User: The target is the anti-sigma factor antagonist from Spartinivicinus.

Target sequence: MGQVFRVSEKHSFYLVKLHFDLDYKTSSPLMLRLNRLLADLNKDLVIDLSTVSYIDSAGLRVLLCLCKLVRGQGRQAFLMGLNSQPYGLIKLTKMAQHFHLIESVEQYYDICSALR

Starting antibody Fv: VH: DVQLQESGPSLVKPSQTLSLTCSVTGDSKRRGYRSWIRKFPGNRLEYMGYVNRRGWSYYNPSLKSRISITRDTSKNQYYLDLNSVTTEDTATYYCANGAVVYWGQGTLVTVSA VL: DIVLTQSPATLSVTPGNSVSLSCRASQSGSNFLHWYQQKSHESPRLLIKFVSQRNSGIPSRFSGSGSGTDFTLSINSVETEDFGMYFCQQYYGNLYTFGGGTKLEIK

Co-folded model of the target and the binder:
């Protein structure tokens, strides 16, 4: 699948920006690619969802699995810039407590007191 | 610097709604969300929830549907509503910045018949 | 849901002695584990962030340690200004959870 995403390394975290909907078609391929990318992760992970307009239950499951994977490595994962539909699904399913939700990298620095 | 001030009634009767206001001055727009915390008699603290810049709220599940945290951006004010209070809701209520670094002075609310 | 249990509930100490305060989480959460001090009639003050990092302006007699579910705040050579309440707090899942607190009082 021609799914495009960008990885940027910052001082305290990796930034992964997604540009496609997270649904049953895109979730498994994404998980496989990110698992391999994240195998040697030594920083927190910030997933930029600001250009993702739609997620379904499969997409939500992948986000949760990524958070658990990163946490298993002693790091934390953050979801940044949720749009209305993804936010609505997380609220409806009462899953917000399973994620670290932020609006910007400035909020990450505030929560983590991290170097910029 | 950001300054936070809680205001509202000091006495509320059981079954009523407790309504408090947090007024913010010296606004730092870099921190876009505000929290409410309460301290019970006996010094136990409970984080209640927050509202972000877009008005999206996140609540402690222990408060279920009784709680509402909202904002008025034109007044730079943040509101806590806690429905159907009982004497167990007697506490000192604080507002704080989203990172819980700056706290208001707190306001004691007593729930009593 | 994470529950933070602090012990002891009250700790009496003579100034000059050292103490350790315990915070135990019901399950593993995050390293976003912080310690606050609250003196009478004051708002809480952040002492230690991220388990072991002293906040700006906090005296070196305060230190934090721990991992997993067990965390400790240590105060070497307690001073009279240190008496008050101490809370641990964890940020996880967009919420902050507080421990029940430890009261540090003069013996």
């Amino acid at each position: 699948m021609g799914q495009v995403f960008r990885v940027s390394e910052k001082h305290s975290f990796y930034l992964v920006k997604l540009h496609f909907d997270l649904d049953y078609k895109t979730s498994s391929p994404l998980m496989l690619r990110l698992n391999r990318l994240l195998a040697d992760l030594n920083k927190d992970l910030v997933i930029d969802l600001s250009t993702v307009s739609y997620i379904d239950s499969a997409g939500l499951r992948v986000l949760l699995c990524l958070c658990k994977l990163v946490r298993g490595q002693g790091r934390q994962a953050f979801l940044m810039g949720l749009n209305s539909q993804p936010y609505g699904l997380i609220k409806l399913t009462k899953m917000a407590q399973h994620f670290h939700l932020i609006e910007s990298v400035e909020q990450y620095y505030d929560i983590c007191s991290a170097l910029r | 610097d950001v300054q936070l001030q809680e205001s509202g009634p000091s006495l509320v009767k059981p079954s009523q709604t407790l309504s408090l206001t947090c007024s913010v001055t010296g606004d730092s727009k870099r921190r876009g969300y505000r929290s409410w915390i309460r301290k019970f008699p006996g010094n136990r603290l409970e984080y209640m929830g927050y509202v972000n810049r877009r008005g999206w709220s996140y609540y402690n599940p222990s408060l279920k549907s009784r709680i509402s945290i909202t904002r008025d951006t034109s007044k730079n004010q943040y509101y806590l509503d806690l429905n159907s209070v009982t004497t167990e809701d007697t506490a000192t209520y604080y507002c704080a910045n989203g990172a819980v670094v700056y706290w208001g002075q707190g306001t004691l609310v007593t729930v009593s018949a | 849901d994470i529950v933070l249990t602090q012990s002891p509930a009250t700790l009496s100490v003579t100034p000059g002695n050292s103490v350790s305060l315990s915070c135990r989480a019901s399950q593993s959460g995050s390293n976003f584990l912080h310690w606050y001090q609250q003196k009478s009639h004051e708002s809480p003050r952040l002492l230690i962030k991220f388990v072991s990092q002293r906040n700006s302006g906090i005296p070196s007699r305060f230190s934090g340690s721990g991992s997993g579910t067990d965390f400790t705040l240590s105060i070497n050579s307690v001073e009279t200004e240190d008496f008050g309440m101490y809370f641990c707090q964890q940020y996880y899942g967009n919420l902050y959870t507080f421990g029940g607190g430890t009261k540090l009082e003069i013996k």

Reply: All structures and binding changes here are computational predictions, not experimental observations.

User: With the heavy chain (HC) and light chain (LC) each numbered sequentially, what does HC S57Q do?

Reply: Predicted affinity holds steady, so the starting design remains the template. The backbone of Ser57, in CDR-H2, hydrogen-bonds to target Tyr87, whereas Gln57 only grazes target Tyr87 and Lys91. That bond appears to matter little.

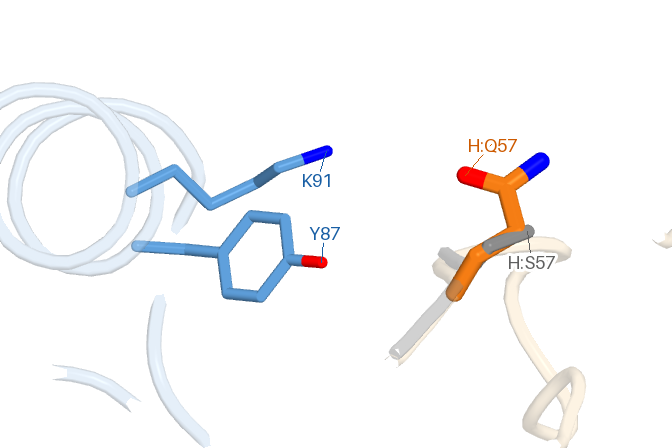
HC S57Q beside target Tyr87 and Lys91, with the old side chain gray, the new one orange and target residues blue. In every panel, a dashed line is a polar contact in that particular model; some don't hold up in repeat predictions, and the text doesn't count them.

User: And its neighbor, HC Y58F?

Reply: There is no real change in predicted affinity, and the template stays. Tyr58 rests against target Tyr87, Ala96 and Leu101, and Phe58 keeps the Tyr87 and Leu101 contacts. The ring seems sufficient for this largely nonpolar patch.

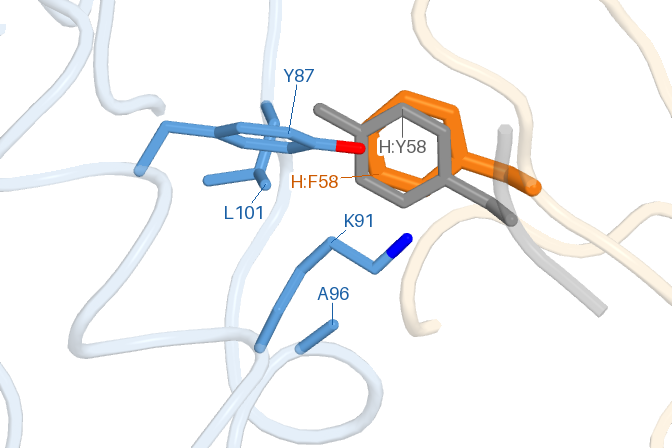
HC Y58F with target Tyr87, Lys91, Ala96 and Leu101.

User: What about HC R31Y with LC S30N, F32P and N94D?

Reply: Predicted affinity falls, and the set is dropped. The variant cannot be placed reliably, so only the old contacts offer clues. HC Arg31 and LC Ser30 are peripheral, but LC Phe32 covers target Gln76, Phe78, Ile111 and Cys112, and LC Asn94 hydrogen-bonds to the backbone of target Ala96, Phe99 and Leu101. Proline removes the aromatic ring, and aspartate's side chain cannot donate hydrogen bonds. Either could contribute.

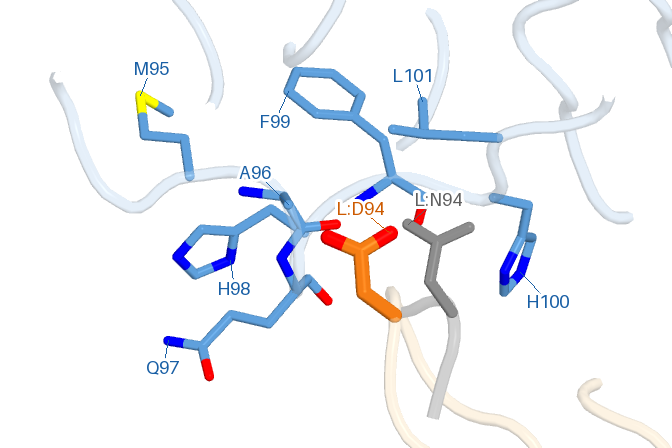
LC N94D, laid onto the template's pose, with target Met95 through Leu101.

User: Suppose HC R31Y comes with HC Y33S, HC Y58S and LC G93L?

Reply: This combination lowers predicted affinity and is set aside. Its binding geometry is uncertain. The serines remove the rings that meet target Gln107 (HC Tyr33) and the patch around target Tyr87 (HC Tyr58), while leucine may crowd the target loop that LC Gly93 skims. No single substitution can be blamed.

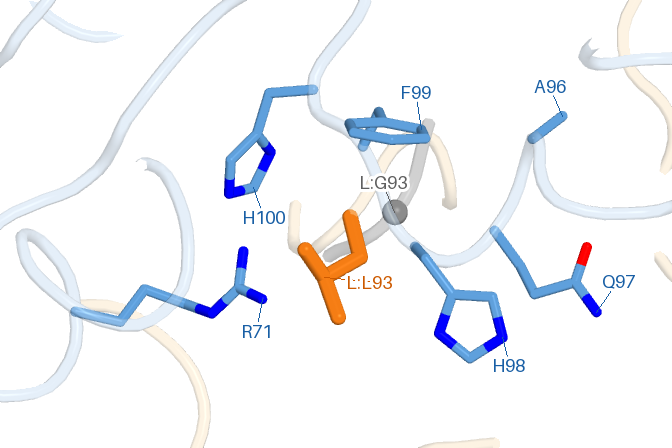
LC G93L near target Arg71 and Ala96 through His100.

User: How do HC R31K and Y33W fare with LC G93S and N94T?

Reply: Predicted affinity falls, leaving the template unchanged. With no trustworthy model of the complex, the cause is unresolved. The set alters HC Tyr33's contact with target Gln107 and both LC residues beside the target's Phe99 loop, where a branched threonine might not reproduce Asn94's bonds.

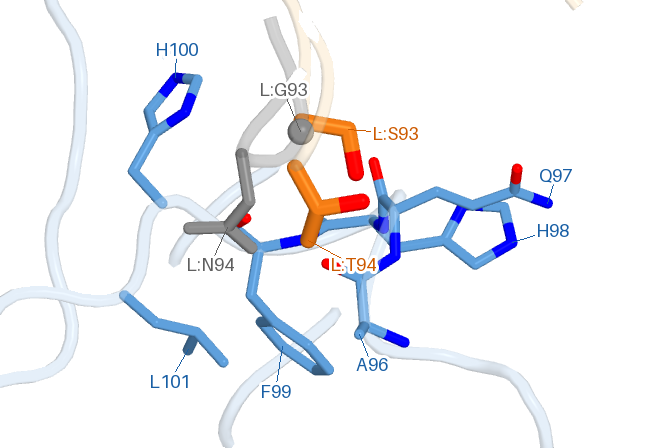
LC N94T and G93S, laid onto the template's pose, with target Ala96 through Leu101.

User: What happens with HC A99N?

Reply: Predicted affinity rises sharply, and this becomes the template. Ala99, in CDR-H3, hardly reaches the helical target residue Asp110. Asn99 lies against it and hydrogen-bonds to its backbone. The longer, polar side chain probably bridges a gap that alanine leaves open.

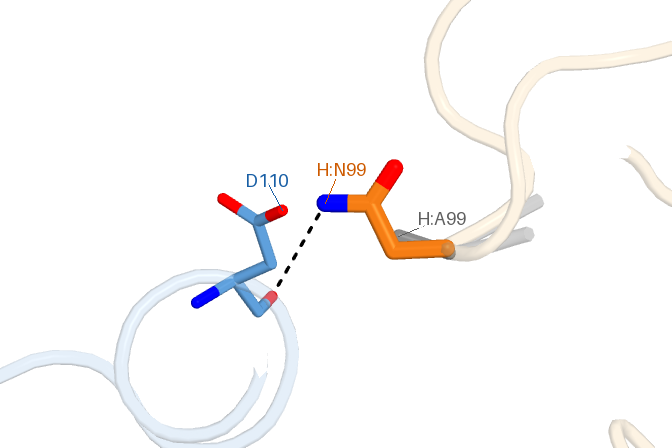
HC A99N with target Asp110.

User: And LC N31R?

Reply: It raises predicted affinity and joins the template. Asn31, in CDR-L1, has no consistent partner, whereas Arg31 forms a salt bridge with Asp44 on a target strand. Its reach and positive charge apparently outweigh the contacts that LC Tyr92 and Gly93 lose with target His100.

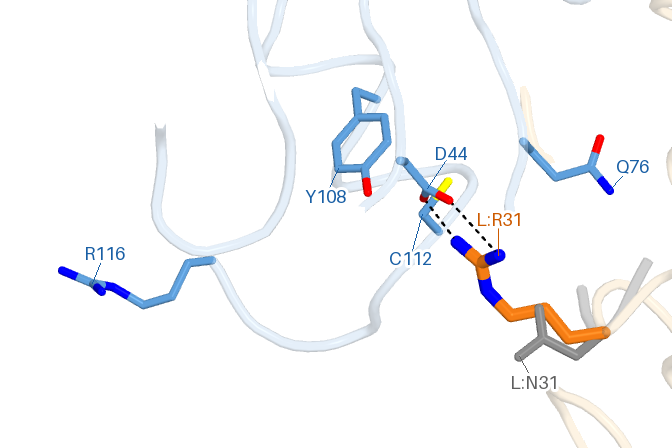
LC N31R with target Asp44, Gln76, Tyr108, Cys112 and Arg116.

User: What does LC Y92D do?

Reply: Predicted affinity falls steeply, so Tyr92 stays. Its ring, in CDR-L3, lies against target Arg71. Aspartate might seem a natural partner for arginine, but no salt bridge appears. Although LC Asp92 and Gly93 gain backbone hydrogen bonds to target His100, the Arg71 contact goes, and HC Ser57 and Tyr58 lose contacts too. A broad ring seems more useful here than an opposite charge.

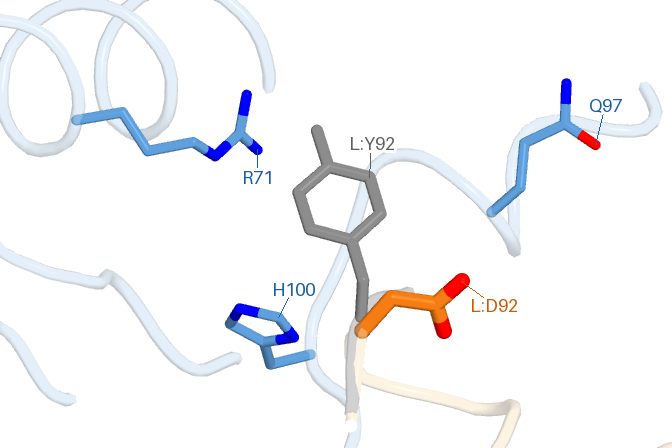
LC Y92D with target Arg71, Gln97 and His100.

User: How about HC Y50T?

Reply: Predicted affinity falls, and the substitution is discarded. Tyr50 only brushes target Leu101, and Thr50 has no lasting contact. Nearby, HC Asn52 loses its contact with target Glu103, and HC Ser57 its bonds to target Tyr87 and Lys91. Gains elsewhere, including a salt bridge from HC Arg30 to target Asp110, do not compensate. The large ring may support CDR-H2's shape.

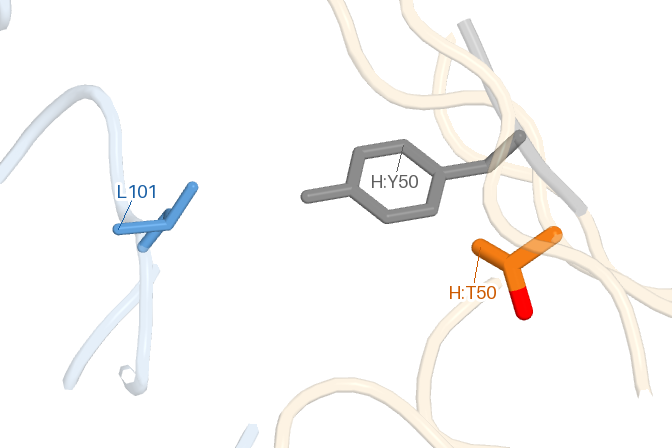
HC Y50T with target Leu101.

User: What about HC S57G and N99F with LC F50H and Y92G?

Reply: Together they lower predicted affinity, and none is kept. HC Gly57 retains the backbone bond to target Tyr87 but not Lys91. HC Phe99 leans on target Asp110, which Asn99 only grazes in this template. LC His50 trades Phe50's contact with target Ser113 for a hydrogen bond to the target's Ile111 backbone. LC Gly92 gives up target Arg71, a plausible cost given Y92D, though this trial cannot isolate it.

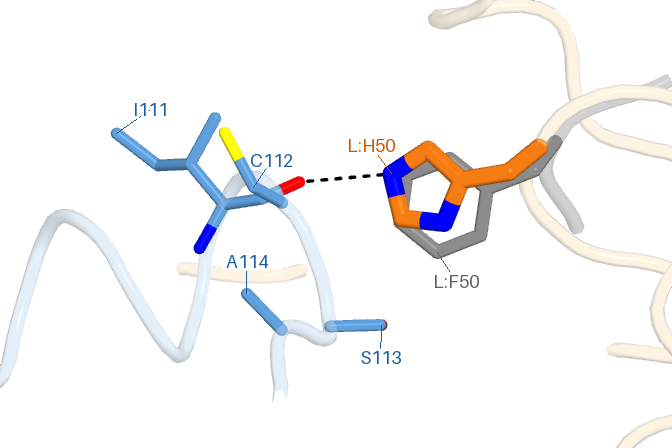
LC F50H with target Ile111, Cys112, Ser113 and Ala114.

User: And HC Y33W and Y50W with LC F32L and N94S?

Reply: Predicted affinity rises, and all four enter the template. HC Trp33 loses tyrosine's hydrogen bond to target Gln107 but spans both Gln107 and Ile111. HC Trp50 preserves bulk without a persistent target contact. LC Leu32 keeps target Gln76 and Cys112 while releasing Phe78. LC Ser94 bonds to the backbone of target Phe99 and Leu101, and LC Gly93 regains its bond to target His100, suggesting a close fit along that loop. The credit belongs to the set.

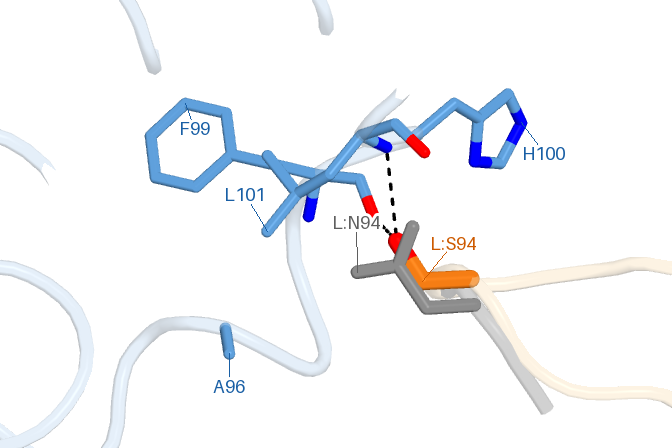
LC N94S with target Ala96, Phe99, His100 and Leu101.

User: What follows from HC R53N and N99H with LC R31N and F50V?

Reply: A large fall in predicted affinity, so the template stands. LC Asn31 exchanges the salt bridge with target Asp44 for a hydrogen bond to target Gln76. HC His99 touches target Gln107 and Asp110 but lacks Asn99's bond to the backbone. LC Val50 reaches only target Cys112, where phenylalanine also covers Ile111 and Ser113, and HC Asn53 adds just a faint contact with target Glu103. Undoing two earlier gains probably explains part of the loss.

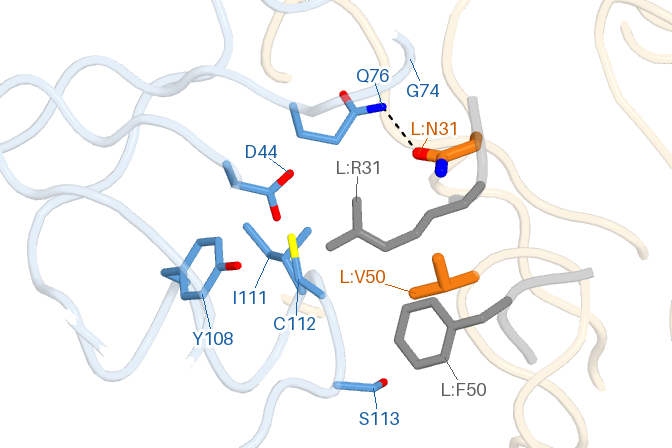
LC F50V and R31N with target Asp44, Gly74, Gln76, Tyr108 and Ile111 through Ser113.

User: What does HC Y58F do in this template?

Reply: Predicted affinity is essentially unchanged, and Tyr58 remains. Here it contacts target Ala96 and hydrogen-bonds to the backbone of target Gln97. Phe58 loses the bond, keeps Ala96 and adds target Leu101, apparently an even trade.

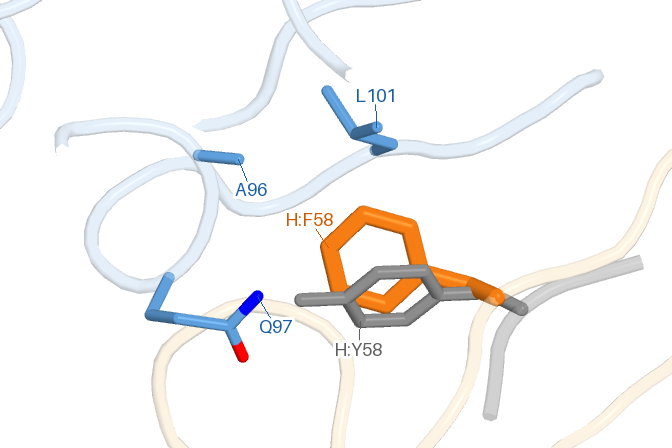
HC Y58F with target Ala96, Gln97 and Leu101.

User: And LC Y92D in this template?

Reply: Predicted affinity falls a long way, and it is rejected. Tyr92 now lies against target Arg71 and His100, while Asp92 holds neither. LC Ser94 also loses its backbone-to-backbone bond with target Phe99, so the ring may help seat the whole loop.

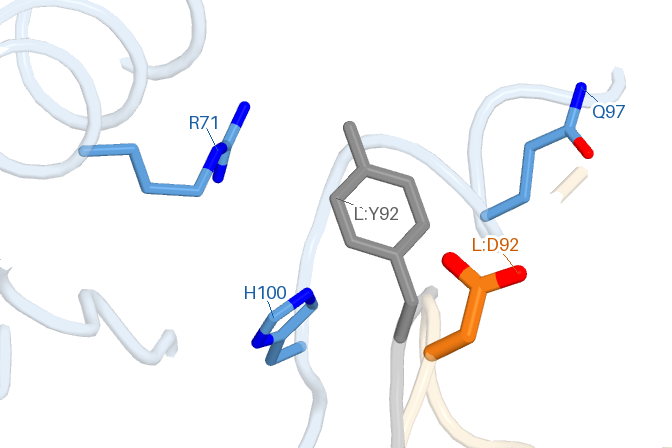
LC Y92D with target Arg71, Gln97 and His100.

User: What about LC Y91L?

Reply: With leucine, predicted affinity falls, so Tyr91 is retained. Both residues contact target His100 and Ile111, which leaves the difference unexplained locally. LC Ser94 does lose its bond to the target's Leu101 backbone, hinting that the aromatic ring helps position CDR-L3.

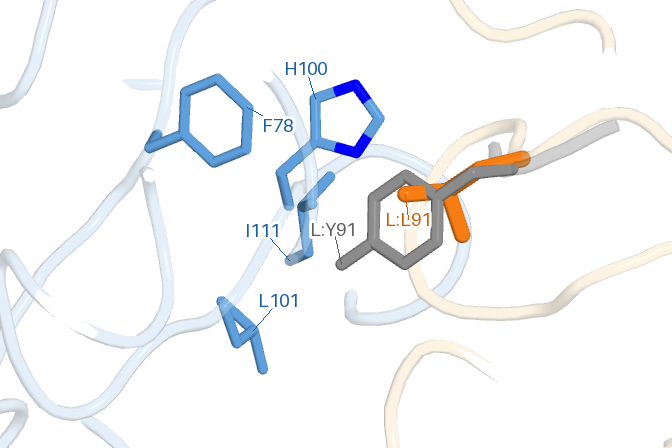
LC Y91L with target Phe78, His100, Leu101 and Ile111.

User: Which design is best overall, and what does this target want?

Reply: The best carries HC Y33W, Y50W and A99N with LC N31R, F32L and N94S. Its predicted affinity is far above the start's, and its interface is modelled with confidence.

Final sequence: VH: DVQLQESGPSLVKPSQTLSLTCSVTGDSKRRGWRSWIRKFPGNRLEYMGWVNRRGWSYYNPSLKSRISITRDTSKNQYYLDLNSVTTEDTATYYCANGNVVYWGQGTLVTVSA VL: DIVLTQSPATLSVTPGNSVSLSCRASQSGSRLLHWYQQKSHESPRLLIKFVSQRNSGIPSRFSGSGSGTDFTLSINSVETEDFGMYFCQQYYGSLYTFGGGTKLEIK

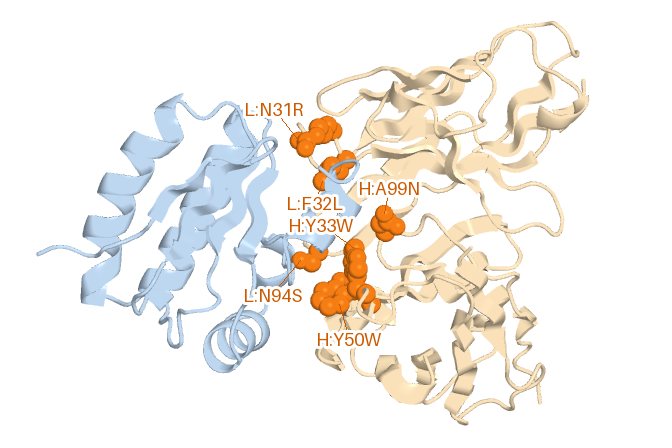
The final complex, with the target pale blue, the binder pale orange and side chains that differ from the start as orange spheres.

The predictions most clearly favor asparagine at HC 99, beside the target's Asp110 backbone, and arginine at LC 31, reaching target Asp44. They also favor tyrosines at LC 91 and 92, against target Ile111, His100 and Arg71.

With less direct support, they favor a small hydrogen-bonding residue at LC 94 for the target's Phe99 loop, and aromatic rings at HC 33 and LC 50 around target Ile111. HC Arg54 pairs with target Glu103 and HC Trp56 covers target Tyr87, though neither is varied.

HC 57 tolerates glutamine, and HC 58 accepts either tyrosine or phenylalanine. The predictions argue against shrinking HC 50 or LC 91, and especially against trading the ring at LC 92 for aspartate.